The target is holo-[acyl-carrier-protein] synthase from Bacteroidota.

Target sequence: MIIGIGCDIVDHKISESLEWDSKPHTINRILSDEEMMLYDSHKTLNFIAGRFAAKEAILKCLGTGMQDGISLRQIQILKSEDGNPIVQLMGQAKQISDNMGVDAWHLSISHCASYSIAFAIAEKK

Starting nanobody, numbered sequentially along the chain: EVQLVESGGGLVQTGDSLRLSCAASGSFPSIPNKAWFRQAPGKQRELVARVSSKGNTYYADFAKVRFTISRDTAKQTVYLQMSSLRPEDTAVYYCAVAFFMRVYWGQGTQVTVSS

All structures and binding outcomes here come from computed models, not from measurement.

The first step changes the binder's A to I at position 96, in CDR3. The variant is predicted to engage the target far less strongly than the baseline, here the starting design. A96 rests against M37 on a target helix, whereas the variant finds no reliable binding position. The branched side chain probably crowds the methionine.

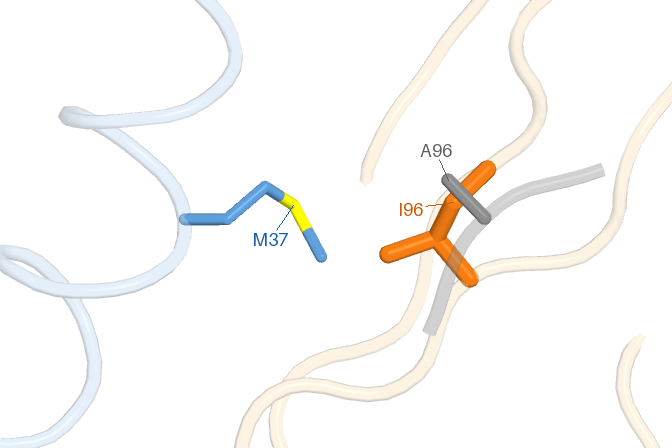
A to I at position 96 beside M37, with the old side chain gray, the new one orange and target residues blue. The close-ups each come from a single predicted structure, whose polar contacts are dashed; a bond that most other predictions lack is treated as absent in the text.

With M to F at position 101, in CDR3, the binder is expected to bind about as before. M101 lies against the target's K79, while the phenyl ring only grazes K79 and L38. New contacts from binder N33 to target S41 and binder F100 to target H42 may compensate. The baseline stays.

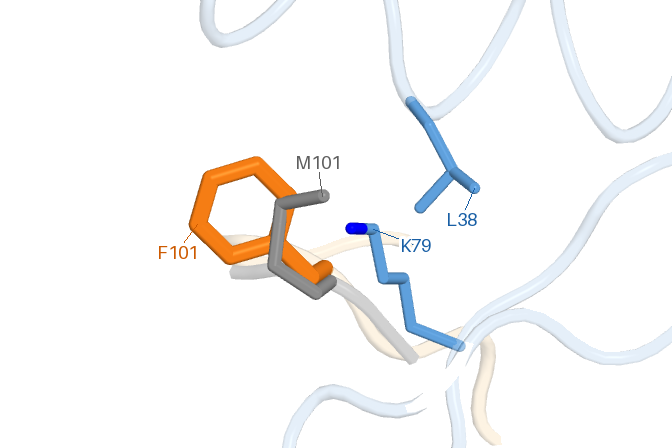
M to F at position 101, with target L38 and K79.

Next door, R to T at position 102 has a roughly neutral influence on predicted binding. The arginine forms a salt bridge with the target's E81, while the short threonine merely brushes L38. That charge pair appears dispensable, but removing it gains nothing, so R102 remains.

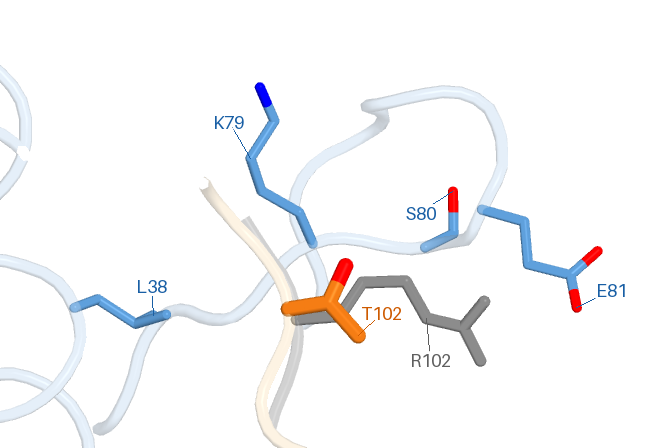
R to T at position 102, with target L38, K79, S80 and E81.

The next step combines R to W at position 50, in CDR2, with V to W at position 103, in CDR3. Predicted affinity is far lower. R50 and V103 sit against the target's M36 and L38, respectively, and with two tryptophans no dependable complex emerges. Either bulky ring could be responsible, and both are discarded.

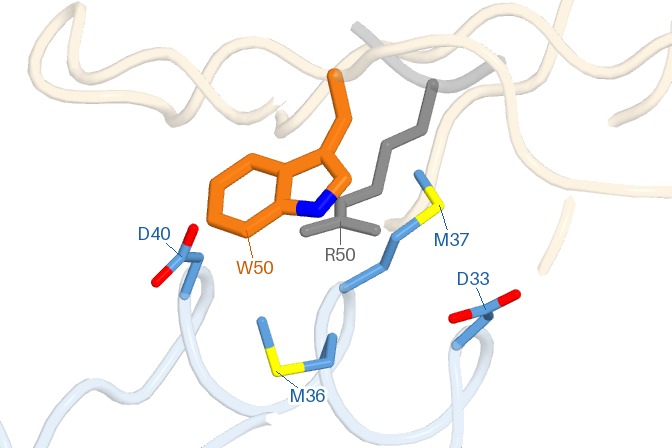
R to W at position 50, with target D33, M36, M37 and D40.

A variant carrying N to F at position 33, in CDR1, R to L at position 50 and M to D at position 101 is modelled to engage the target far more weakly than the baseline. It replaces side chains that hydrogen-bond to the backbone of target M37, touch M36 and touch K79, respectively. No credible complex remains to show which loss matters, and the set is dropped.

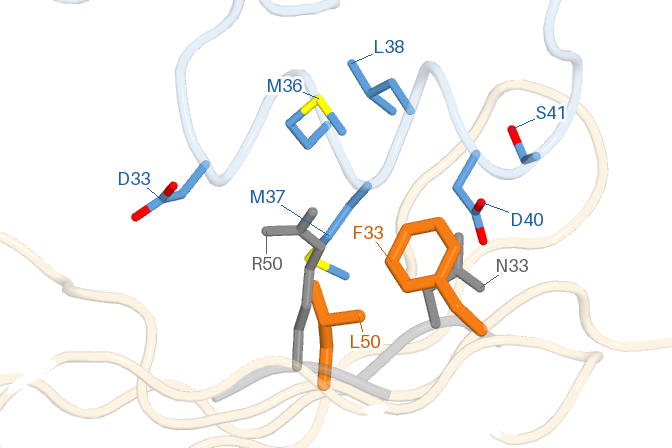
N to F at position 33 and R to L at position 50, with target residues including M36, M37 and D40.

With A to L at position 35, in CDR1, predicted binding becomes far looser. Like A96, A35 meets the target's M37, and enlarging it leaves no reliable binding position. These alanines seem to leave a hollow for the methionine, which leucine would fill. A35 stays.

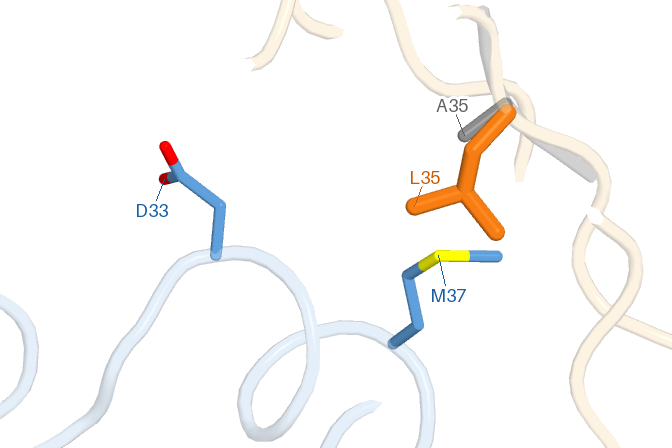
A to L at position 35, laid onto the earlier design's pose, with target D33 and M37.

R to Y at position 102 neither favors nor disfavors predicted binding appreciably. Tyrosine gives up the salt bridge to target E81 and only skims L38, K79, S80 and E81. As with threonine, losing the charge seems tolerable, and the baseline is unchanged.

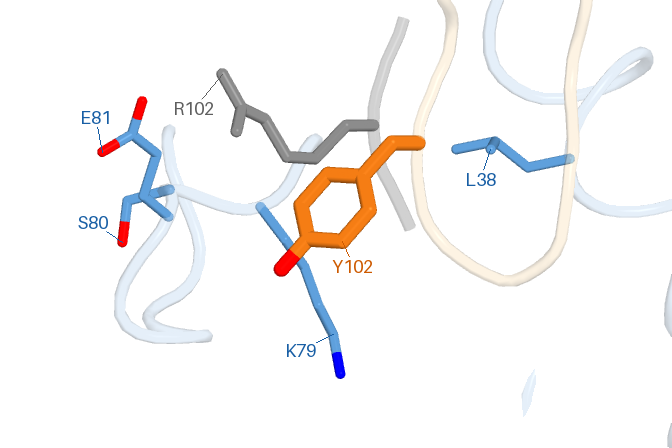
R to Y at position 102, with target L38, K79, S80 and E81.

For S to T at position 52, in CDR2, predicted affinity is higher. Serine has no consistent contact, but threonine settles against the target's D40, while binder M101 shifts from target K79 to H42. The added methyl group plausibly fills space without sacrificing a hydroxyl suited to this polar spot. This variant becomes the baseline.

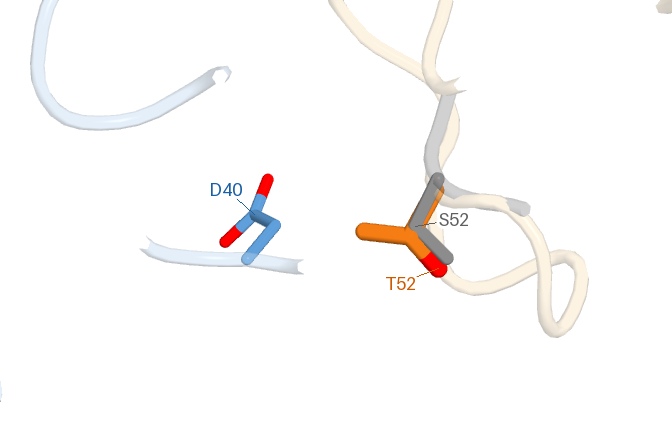
S to T at position 52, with target D40.

Three CDR3 substitutions follow: V to Y at position 97, A to V at position 98 and R to H at position 102. The variant is predicted to engage the target far less strongly and is set aside. In the baseline, A98 presses on target M37, V97 grazes it and R102 pairs with E81. The variant has no dependable complex, so crowding around M37 is only a conjecture.

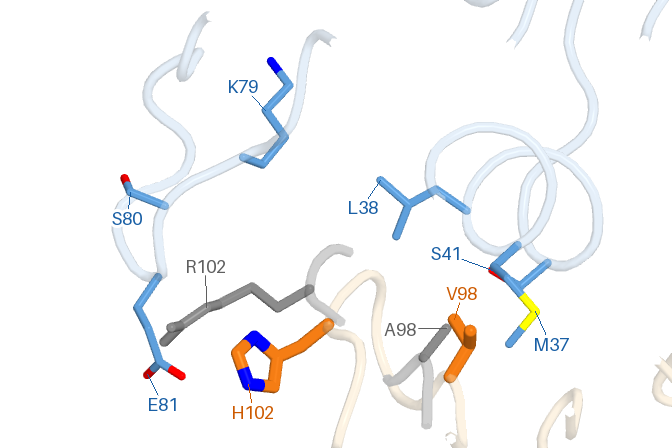
R to H at position 102 and A to V at position 98, with target residues including M37, K79 and E81.

With N to L at position 33, A to G at position 35 and V to I at position 103, the binder is expected to bind much as before. L33 loses the hydrogen bond to target M37, G35 scarcely reaches that residue, and I103 preserves valine's contacts with E34 and L38. Binder K34 gains contact with M37 and takes over a salt bridge to target D40 that R50 makes in the baseline. Gains and losses may cancel, and the baseline stands.

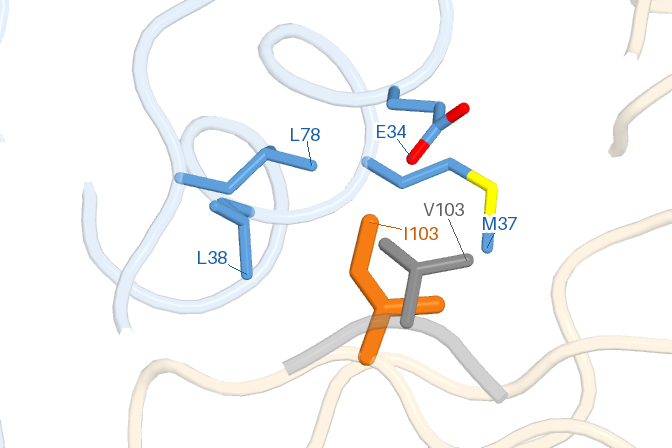
V to I at position 103, with target E34, M37, L38 and L78.

N to T at position 33 favors predicted binding. Asparagine's hydrogen bond to the backbone of target M37 gives way to threonine's close fit against both M37 and D40. A compact side chain with a methyl and a hydroxyl seems well matched to this boundary between nonpolar and charged surface. T33 joins the baseline.

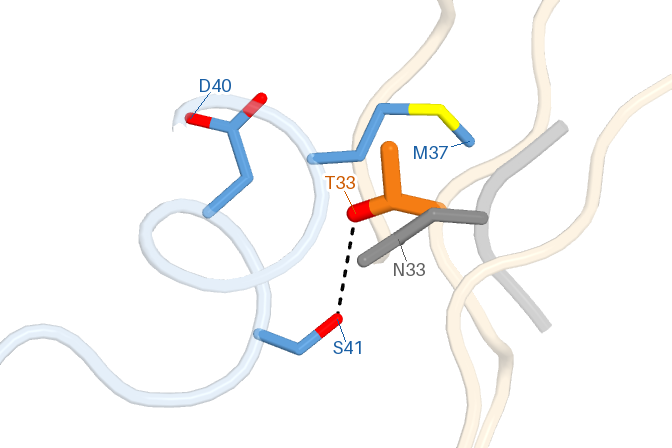
N to T at position 33, with target M37, D40 and S41.

Pairing P to G at position 32, in CDR1, with V to I at position 103 gives higher predicted affinity. Neither residue at position 32 holds a contact, and isoleucine covers the same target E34, M37 and L38 as valine. However, binder T33 now hydrogen-bonds to target D40, and framework F37 reaches target E34. Glycine may let the loop settle, though the two effects cannot be separated. Both substitutions are kept.

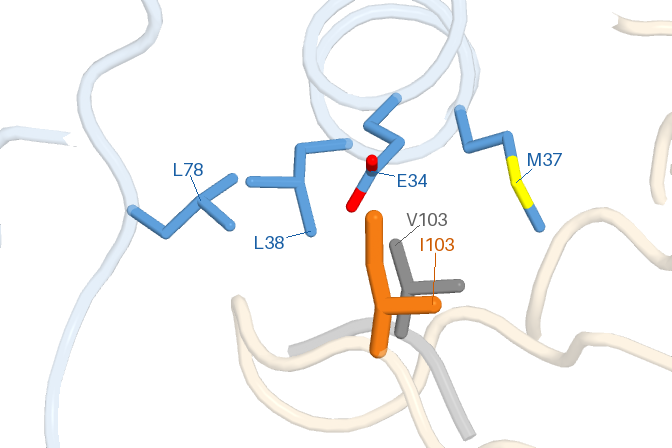
V to I at position 103, with target E34, M37, L38 and L78.

The next variant carries K to M at position 34, in CDR1, with F to E at position 100 and M to G at position 101, in CDR3. It is modelled to engage the target more strongly and becomes the baseline. Position 34 loses its faint touch on target M37, E100 gains one on K79, and G101 gives up methionine's contacts with target H42 and F47. Meanwhile, binder R102 gains a hydrogen bond to the backbone of K79. A more flexible loop or an acid near that lysine might help, but no single substitution can be credited.

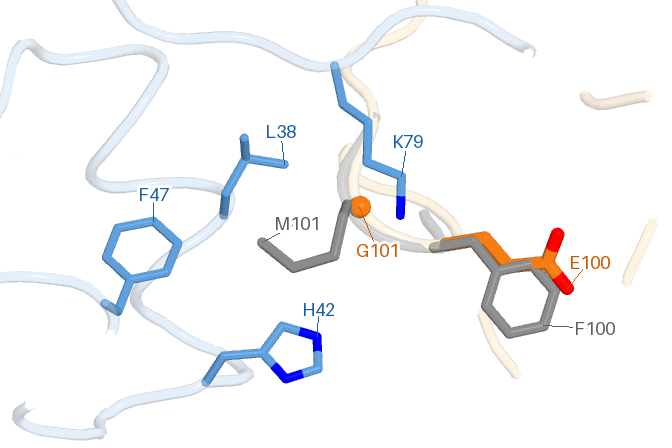
M to G at position 101 and F to E at position 100, with target L38, H42, F47 and K79.

With R to S at position 50, A to I at position 96 and I to L at position 103, predicted binding is looser, so the baseline holds. Serine loses arginine's contact with target M36 and its salt bridge to D40. I96 still meets M37, so isoleucine can be accommodated here, and L103 adds E34 to its contacts. Yet binder A98 leaves M37, and T33 trades D40 for a backbone hydrogen bond to target S41. A weakened hold on D40 may contribute.

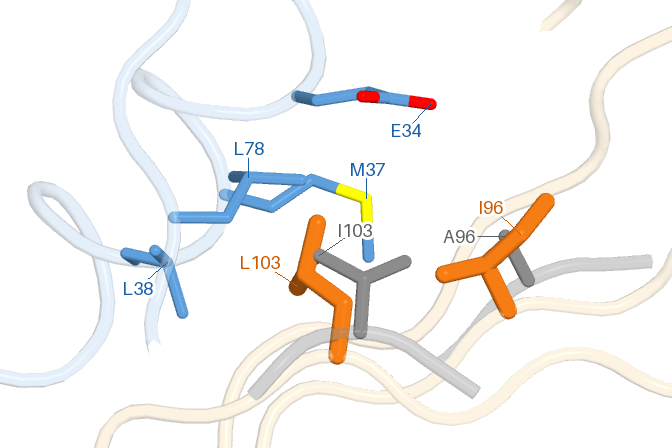
I to L at position 103 and A to I at position 96, with target E34, M37, L38 and L78.

R to I at position 50 strongly disfavors predicted binding and is rejected. No reliable complex forms without the arginine, which lies along target M36 and pairs its charge with D40. Isoleucine has neither that reach nor that charge, a likely explanation consistent with the other replacements tried here.

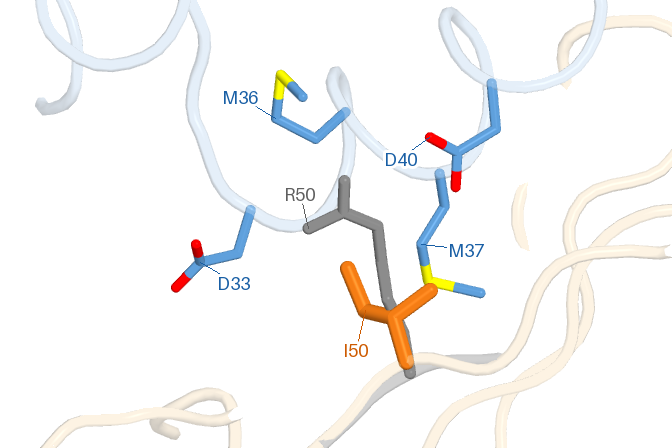
R to I at position 50, laid onto the earlier design's pose, with target D33, M36, M37 and D40.

For V to R at position 97, G to Y at position 101 and R to K at position 102, predicted affinity is lower. R97, like valine, hardly meets target M37, while Y101 gains contacts with H42, F47 and K79. Lysine forms a salt bridge with E81 but loses arginine's fit along K79, S80 and E81, including the backbone hydrogen bond. The new contacts apparently do not compensate, and none of the three is kept.

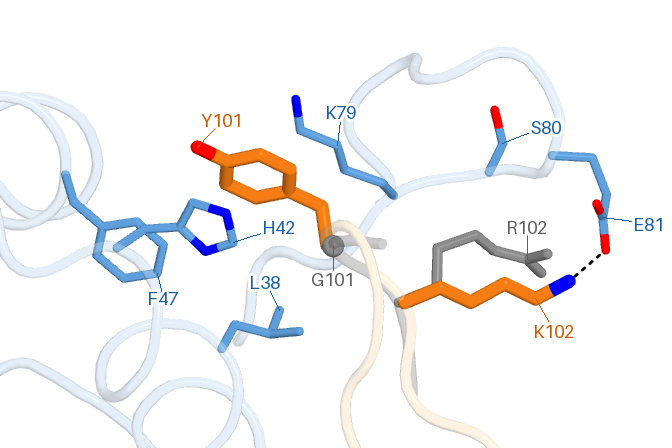
R to K at position 102 and G to Y at position 101, with target residues including H42, F47, K79 and E81.

The variant with R to H at position 102 and I to P at position 103 is predicted to engage the target less strongly than the baseline. Histidine touches only target K79, without the hydrogen bond. Proline exchanges target M37 for E34 while keeping L38, and may also distort the binder's backbone. Either could be costly, and both are dropped.

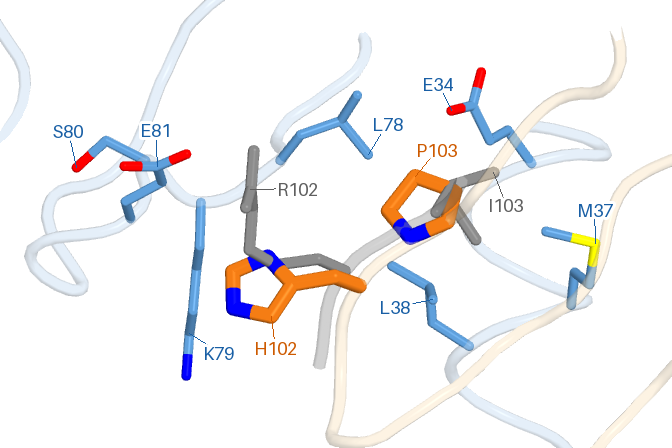
R to H at position 102 and I to P at position 103, with target residues including M37, L38, K79 and E81.

With A to Y at position 96 and R to K at position 102, the binder is expected to bind far more loosely. Tyrosine touches target E34 as well as M37, and lysine again swaps the K79 hydrogen bond for an E81 salt bridge. The contacts alone do not explain so large a drop, although bulk at position 96 is a reasonable suspect. The baseline is retained.

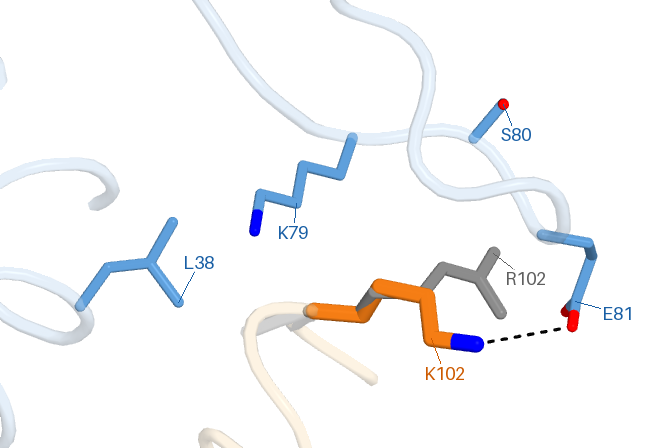
R to K at position 102, with target L38, K79, S80 and E81.

G to A at position 101 has a roughly neutral influence on predicted binding. Both residues just brush target L38 and K79. Binder R102 loses its hydrogen bond to K79, suggesting that this bond alone is not decisive. G101 stays.

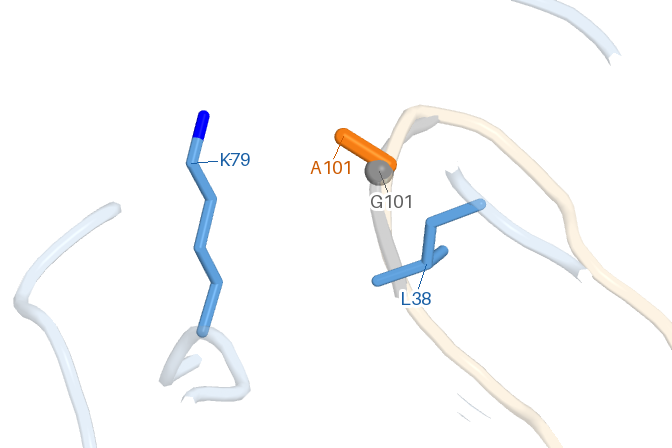
G to A at position 101, with target L38 and K79.

The best design carries G32, T33, M34, T52, E100, G101 and I103, and is predicted to bind far better than the starting nanobody, with a confidently modelled interface.

Final sequence: EVQLVESGGGLVQTGDSLRLSCAASGSFPSIGTMAWFRQAPGKQRELVARVTSKGNTYYADFAKVRFTISRDTAKQTVYLQMSSLRPEDTAVYYCAVAFEGRIYWGQGTQVTVSS

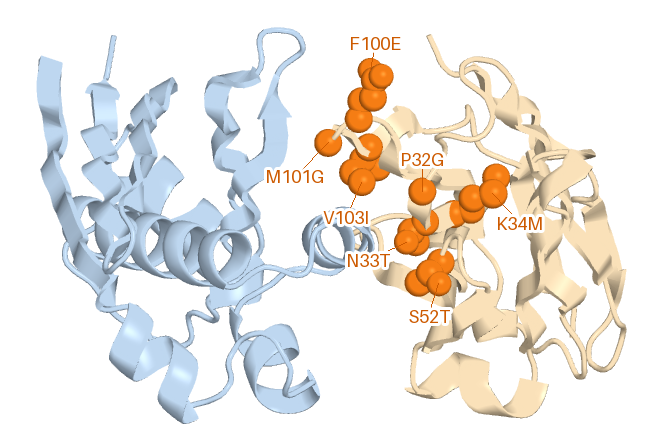
The final complex, with the target pale blue, the binder pale orange and side chains that differ from the start as orange spheres.

The predictions favor a binder that cradles the target's M37. Small side chains at binder positions 35, 96 and 98 appear to leave it room, with F37 and I103 completing a nonpolar rim and I103 also covering target L38. Framework F37, L47 and W105 meet the target's D33 and E34, though they are never varied. Around target D40, the models favor compact, polar threonines at positions 33 and 52 and a long, positive arginine at position 50.

The edge at target K79 to E81 appears more forgiving. Small residues suffice at binder position 101, and R102 fits well, although neither its salt bridge nor its hydrogen bond seems essential. The changes to avoid, on these predictions, are enlarging the alanines around M37, replacing R50, and adding bulk merely to make more contacts.